Recognition of an arginine-rich site on an unannotated Actinomycetes protein

A surface crowded with arginine poses a particular chemical problem. Each side chain ends in a positively charged hydrogen-bond donor, yet reaches it through a flexible hydrocarbon stem, and a partner must negotiate both in competition with water. The site studied here, on an unannotated protein from an Actinomycetes bacterium, combined several arginines with a lysine, a leucine and a tryptophan.

The target, possibly one domain of a larger protein: MTEMSETEGSGETSGIDPIVLPGDSRLGATARLAISIHGVPAVRLGDTDVRFATRHAQLALYLLVIAGPEGIPADQLIATLWQGAVPKRAANSMRTMLWQIRRSLGQESWRLRRSRGMVLFDLDGVQLDFEPGSELRRDQILTGWAFRIPPAIQPLLIVAA

The starting 72-residue minibinder: SDEEYMKVILKMMKNMSPEELELFGIGLKAFFAKYKAAKASGSKADNDILDPDNIEDELTQEFAYAQHKASQ

Computed backbone of the complex, before any changes:
């Protein structure tokens, strides 16, 4: 995480080890990705809960799922997760977080893309407990998670009066 | 610059099977096509792919996408 310098060697616990690549072909039995955001949220692959290395990685995925296929501008995601961070450090944190999400998703990691200043998550074929693009009540989703609302998803969230 | 790209590419290839190398080659072609287009356009929206610090992430996403397409 503190890898501001590009040291590859000494330290042993250096940041960049061999790339962990996405999972296997779909020729074997392929578990369906399911993401629920109502109540206490969860990510499942078949019957297995998907675990994330950090809360930032998991929250980022939930926010991308809520935003839908149009995604979230990378700068909004950074501002949401690392308010006030120096641009170089924030860019490094973003790269680490994306790697963490890909590692957690395994064979589904292809859904996460960074393109033209956006971060996108492909929802085709994902089992969801809501309709993408619909309005959502803030008090009914992501129970147990505190987060700032990126501008990209603000119009979708209804705050109870 | 060229040396930074080659270093990352070689690092990524280190533990790949022959099948993975074929798909990585597809991803590499996609990456460089996008890189070339971004360099020609000069658009700020494409600055991420031109940043050497993003090489590994960009190649990883192209590789993952190539693997997904092959599985369909």

All structures and binding effects described here were computed, not measured.

The binder met the site mainly through its third helix and the preceding loop. Each step applied replacements to the incumbent, the best design so far. Target residues are labelled as such; all others belong to the binder.

Step 1. With E62Q/Y65E, both in the third helix, the variant was predicted to be a worse binder than the incumbent. E62 had formed a salt bridge with target R113, whereas neutral Q62 held no steady contact. E65, like the tyrosine before it, only grazed target W110 and R113. The lost charge pair was a plausible cause, and the starting design stayed.

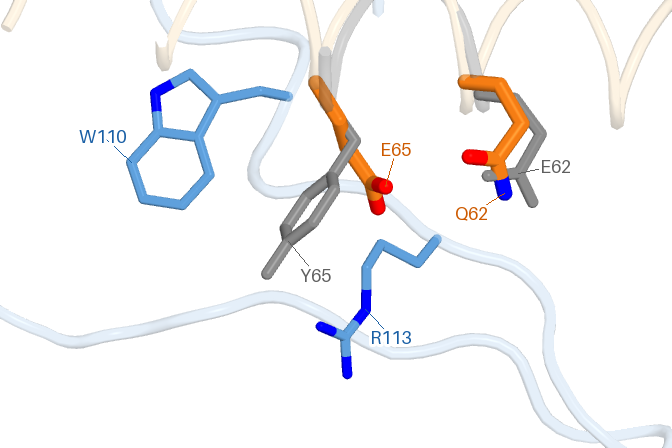
E62Q/Y65E beside target W110 and R113, with old side chains gray, new ones orange and target residues blue. Throughout, dashed lines are the polar contacts of just the one model drawn; the discussion ignores those that don't recur across predictions.

Step 2. The binder was altered by H68I, near the end of the third helix, and its predicted grip was greatly loosened. Histidine had both packed against target W110 and hydrogen-bonded to it. Isoleucine offers neither a flat ring nor a polar group, which may explain why no reliable pose emerged. H68 was retained.

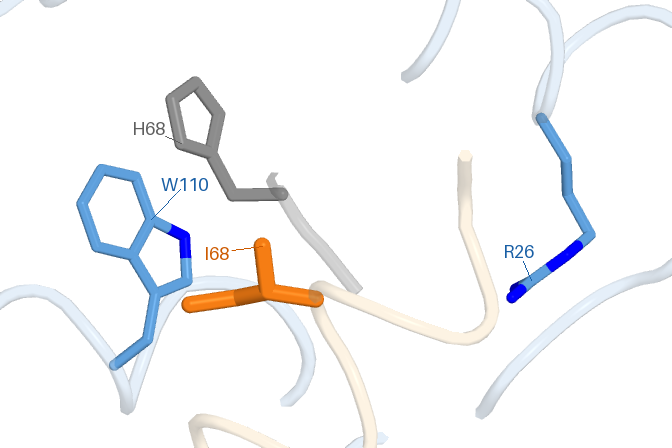
H68I with target R26 and W110.

Step 3. In the calculations, S43D/Y65W appeared to boost binding. In the loop, S43 had lacked a steady partner, while D43 formed a salt bridge with target R116. On the helix, the broader ring of W65 packed against target W110, which tyrosine had only brushed. The pose shifted, and either replacement could have contributed. Both entered the incumbent.

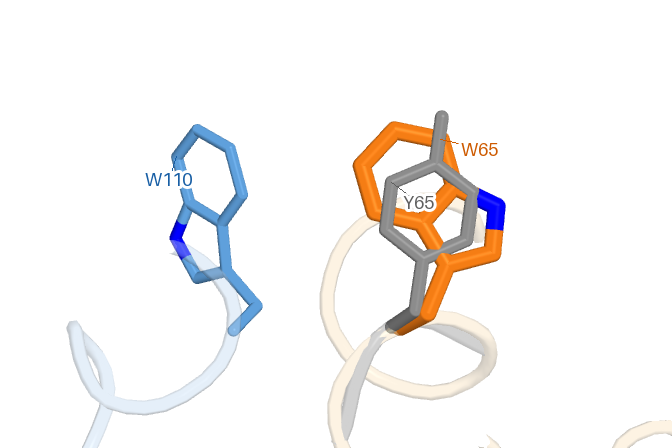
Y65W against target W110, with the old binder laid onto the new pose.

Step 4. N47S/E58L probably left the binder holding the target more tightly, according to the model. Loop position 47 had no steady contact in either form, and helix position 58 only skimmed target R114 before and after. As the pose moved, D48 gained a hydrogen bond to the backbone of target G117, while A45 ceased packing on target R116. These contacts gave no clear explanation, but the pair was carried forward.

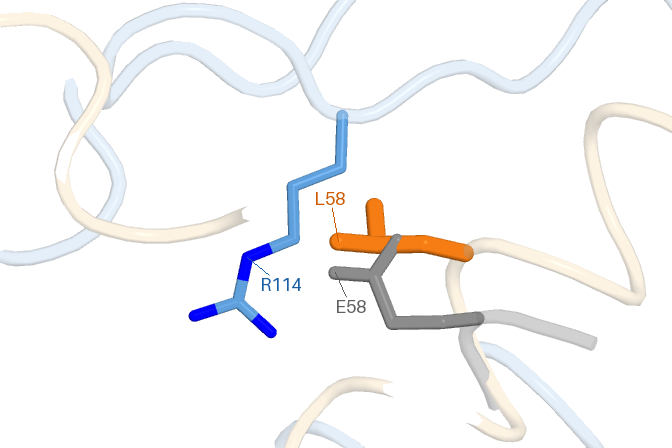
E58L beside target R114.

Step 5. The D48W/N54R variant was computed to be a far worse binder than the incumbent. Loop residue D48 had paired with target R114 and bonded to the target G117 backbone; helix residue N54 had hydrogen-bonded to target R95. The variant had no dependable pose and was discarded. Exchanging an acid for a bulky ring, or adding positive charge near arginines, could each have been responsible.

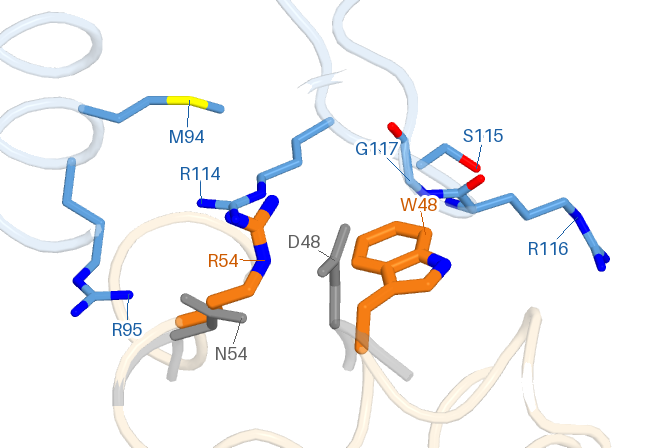
D48W/N54R laid onto the earlier design's pose, near target R95, R114, R116 and G117.

Step 6. The replacements D46T/H68R sharply loosened the predicted grip. In the incumbent, D46 lay against target R116, and H68 packed and bonded with target W110. No convincing placement was found for the variant, which was dropped. The result echoed step 2, suggesting that a long cation was no substitute for histidine either, although the lost loop acid might also have mattered.

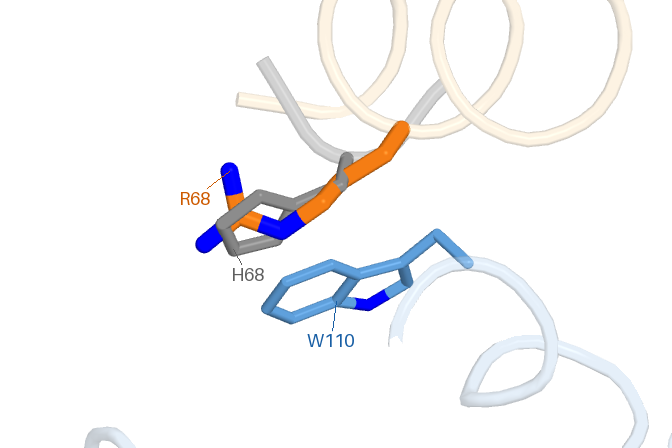
H68R beside target W110.

Step 7. By computation, E62D/A64G appeared to compromise binding severely. Aspartate kept the charge of E62 but, one methylene shorter, made no bridge to target R113. Glycine removed the methyl group that A64 had packed against target W110, leaving only a glancing touch; it also tends to destabilize helices. The two effects could not be separated, and neither replacement was kept.

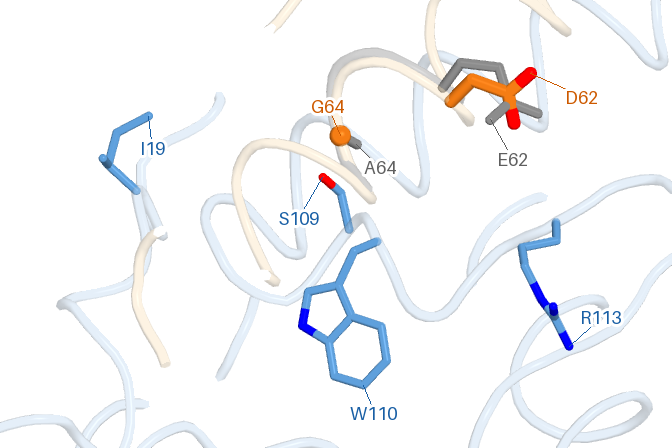
E62D/A64G with target S109, W110 and R113.

Step 8. D48N/N54Q was expected to leave the binder attached much less tightly. N48, similar in shape to aspartate but uncharged, scarcely reached target R114 and lacked the bond to target G117. In the shifted pose, the longer Q54 hydrogen-bonded to target R114 instead of target R95. A neutral bond seemed a poor exchange for the salt bridge, and the incumbent stood.

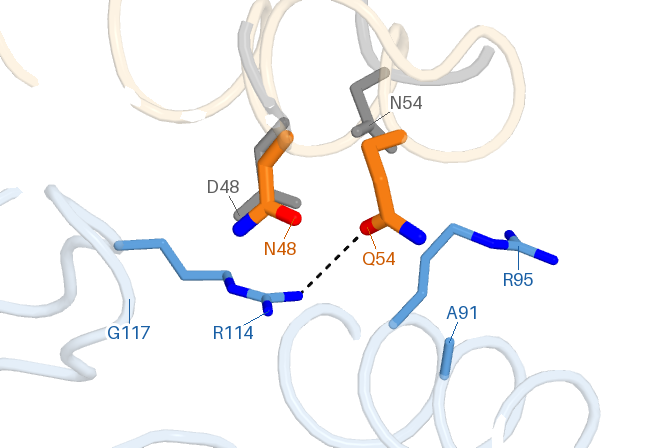
D48N/N54Q among target R95, R114 and G117.

Step 9. The D48K variant was predicted to bind far worse than the incumbent and was set aside. Lysine packed against target R114 but brought like charges together where a salt bridge had been. The bond to target G117 disappeared, as did the bridge from E62 to target R113. This single replacement, together with steps 5 and 8, pointed to a need for negative charge at position 48.

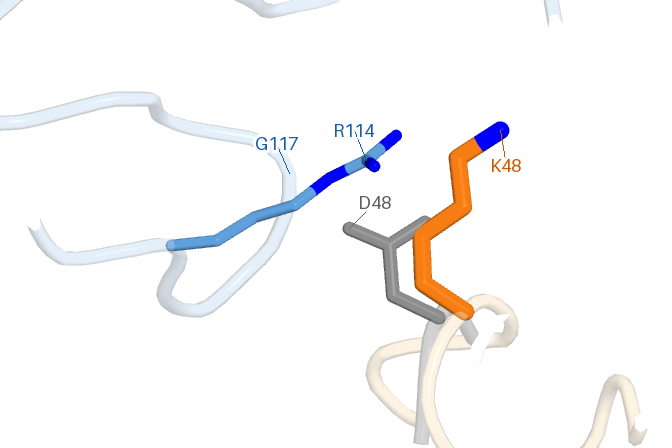
D48K beside target R114 and G117.

Step 10. The reversion W65Y kept the modelled grip about as it was. Tyrosine now packed on target W110 as tryptophan had, although the pose moved and D48 lost its bond to target G117. Either aromatic ring apparently sufficed, so the gain in step 3 could not simply be assigned to tryptophan. W65 remained.

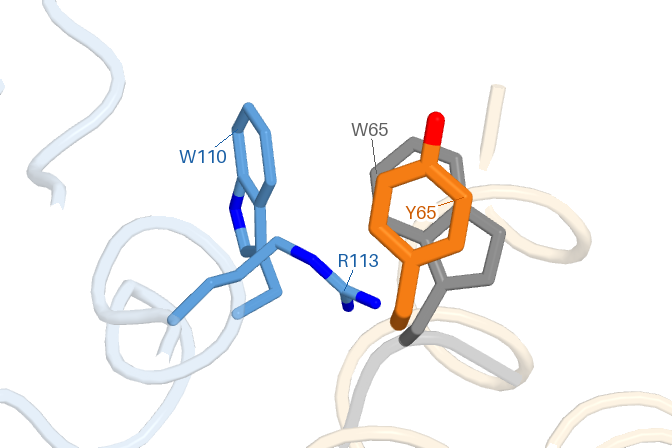
W65Y with target W110 and R113.

Step 11. In the model, the loop replacements D43P/D46E appeared to compromise binding. D43, by now only grazing target R116, became a proline without steady contact. E46 kept the packing on that arginine and added a salt bridge in a shifted pose. The contacts thus did not explain the decline; proline may have constrained the loop unfavorably. Both were rejected.

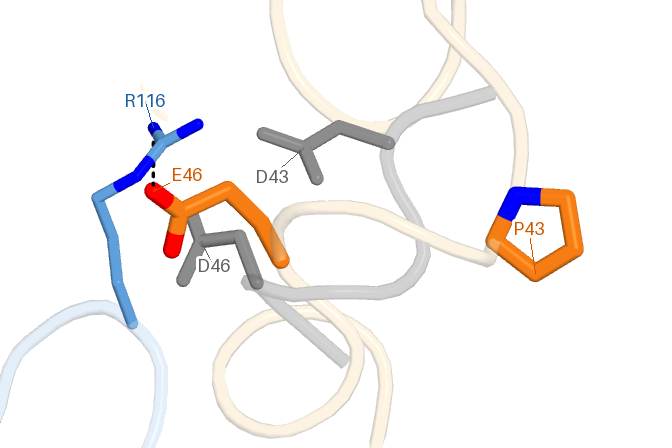
D43P/D46E around target R116.

Step 12. N15K probably left the binder holding just as tightly, as computed. Neither side chain at this early loop position engaged the target steadily, so the added charge presumably had little to act on. The incumbent was unchanged.

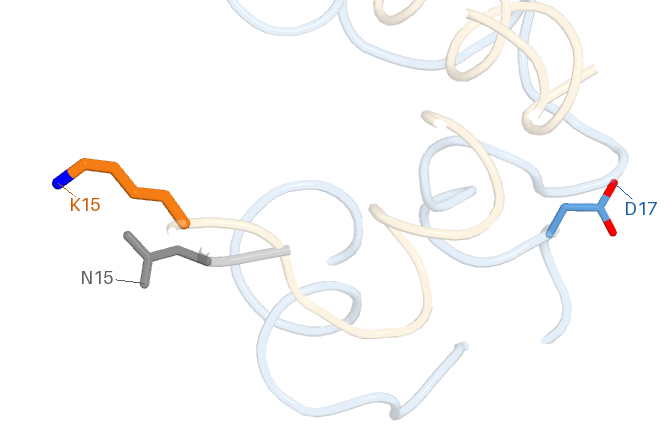
N15K with target D17.

Step 13. The F63Y variant was predicted to be about as good a binder as the incumbent. Neither ring at this third-helix position made a lasting target contact. A shift in pose let D53 form a salt bridge with target K88, but without evident net benefit, and F63 stayed.

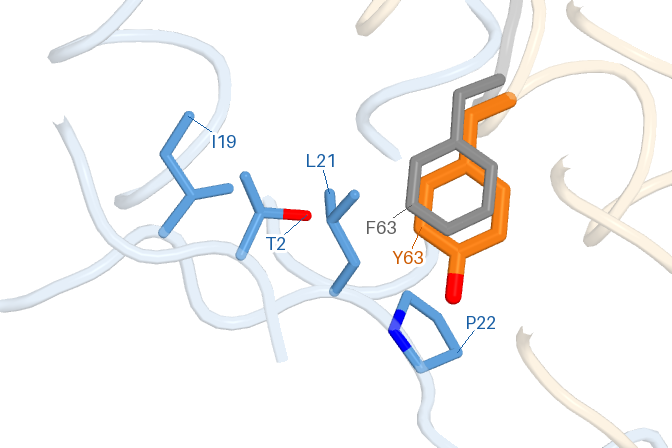
F63Y with target I19, L21 and P22.

Step 14. The binder was altered by I55A, and its predicted grip was tightened. Neither residue touched the target steadily, and D48 lost its bond to target G117 as the pose shifted, so the contacts did not account for the gain. Alanine is small and favors helices, and may have helped the third helix settle. The variant became the incumbent.

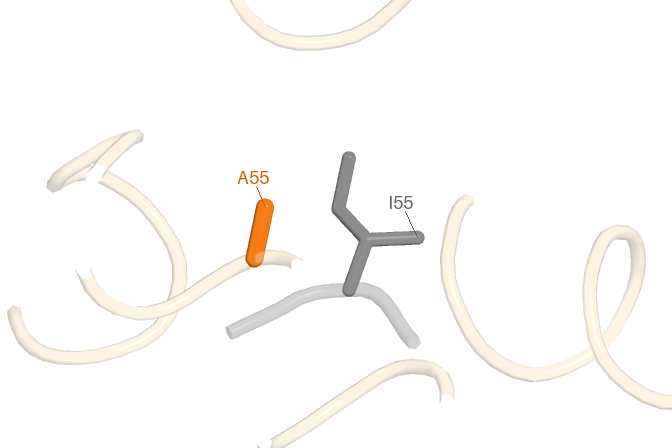
I55A, with no target residue close enough to be drawn.

Step 15. The calculations indicated that E20A/E56D compromised binding heavily. Position 20, in the second helix, made no steady contact either way, while D56 brushed target G15 where glutamate had held no partner. The pose changed: F63 packed on target P22, and N54 lost a hydrogen bond that it had by then formed with target R114. Aspartate's low helix propensity or the reduced negative charge might have contributed, but the cause remained uncertain. The pair was discarded.

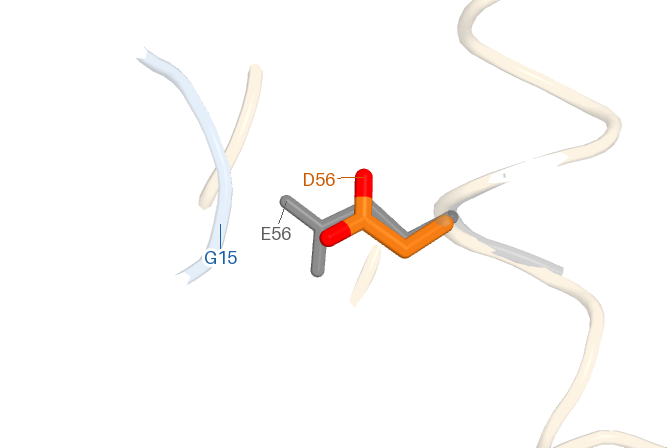
E56D near target G15, with the old binder laid onto the new pose.

Step 16. L58R/W65E was expected to leave the binder holding less tightly. L58 had come to pack on target R114, which R58 hardly touched. E65 traded ring packing on target W110 for a salt bridge with target R113. In the altered pose D48 packed on target R114, but N54 and D57 lost their polar links to it, and E62 lost its bridge to target R113. The new charge pair seemingly could not repay these losses, and the incumbent held.

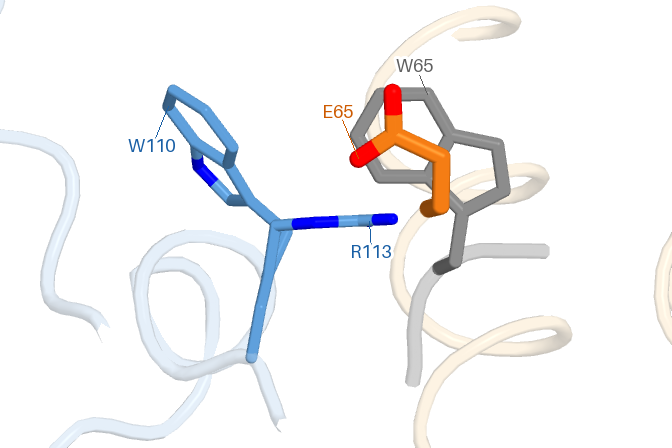
W65E with target W110 and R113.

Step 17. The D43S variant was computed to bind about as well as the incumbent. Serine merely skimmed target R116, with which aspartate had formed a salt bridge, and N54 lost its bond to target R114 as the pose moved. The bridge looked dispensable, perhaps because D46 could serve the same arginine. D43 nevertheless remained.

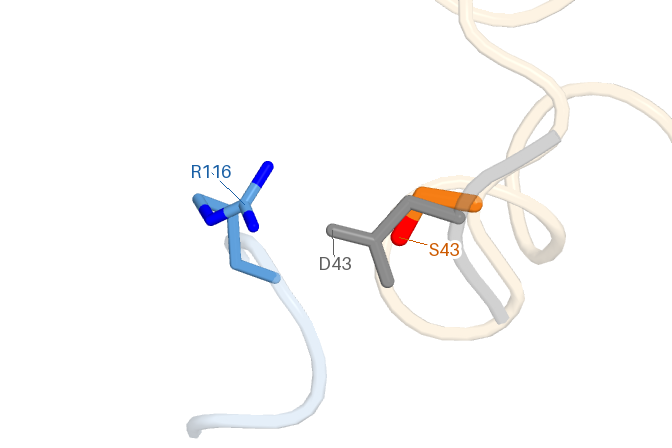
D43S beside target R116.

Step 18. The replacements K44P/D57E tightened the predicted grip. Loop position 44 had no steady contact before or after. E57 preserved the salt bridges of aspartate to target R102 and R114, and its longer chain also packed on target L98. The pose shifted and N54 lost its bond to target R114. The added packing offered one explanation, though proline might also have helped by stiffening the loop or removing a positive charge. Both were adopted.

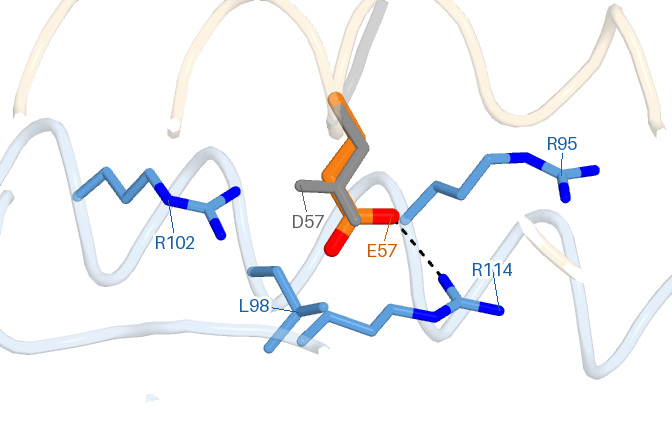
D57E among target R95, L98, R102 and R114.

Step 19. In the model, D46I/E57D appeared to compromise binding. I46 packed on target R116 but could not reproduce the salt bridge of aspartate. D57 still paired with target R102 and R114 but lost the packing on target L98, and L58 stopped packing on target R114 in the shifted pose. This agreed with a preference for E57 without isolating it, and the incumbent was kept.

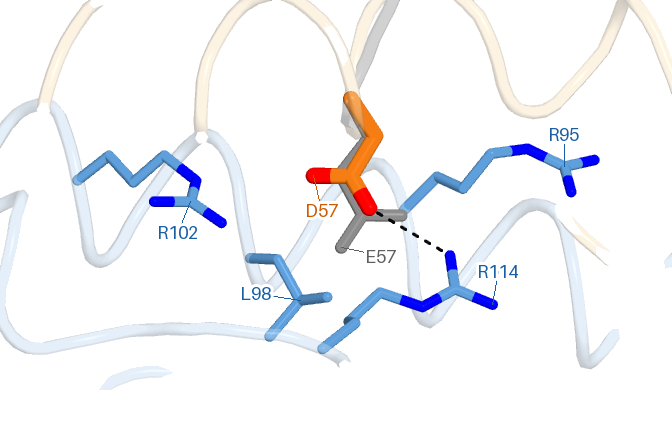
E57D among target R95, L98, R102 and R114.

The best design was therefore that of step 18, carrying S43D/K44P/N47S/I55A/D57E/E58L/Y65W. It had a confidently modelled interface and was predicted to bind far better than the start.

Its sequence: SDEEYMKVILKMMKNMSPEELELFGIGLKAFFAKYKAAKASGDPADSDILDPDNAEELLTQEFAWAQHKASQ

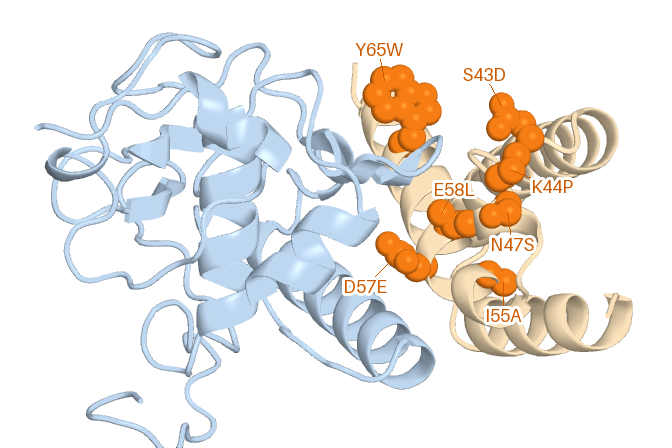
The final complex, with the target pale blue, the binder pale orange and side chains that differ from the start as orange spheres.

The predictions favored acids placed to reach the target's arginines. The clearest case was D48, opposite target R114. Designs also fared better with D46 at target R116, E62 at target R113, and E57 spanning target R102 and R114 while touching target L98, although these were varied only in pairs. Around them, N54 hydrogen-bonded to target R95, Q61 bonded to target R102 and the target R114 backbone, D53 paired with target K88, and L58 packed on target R114.

At target W110, the predictions favored histidine at position 68, supported by alanine at 64 and either tryptophan or tyrosine at 65. Away from direct contact, they preferred alanine to isoleucine at 55. They argued against neutralizing or reversing the charge at 48, replacing H68 and, less certainly, shortening the acids at 56, 57 or 62 or stripping the packing around target W110. An extra salt bridge alone was no assurance of better predicted binding.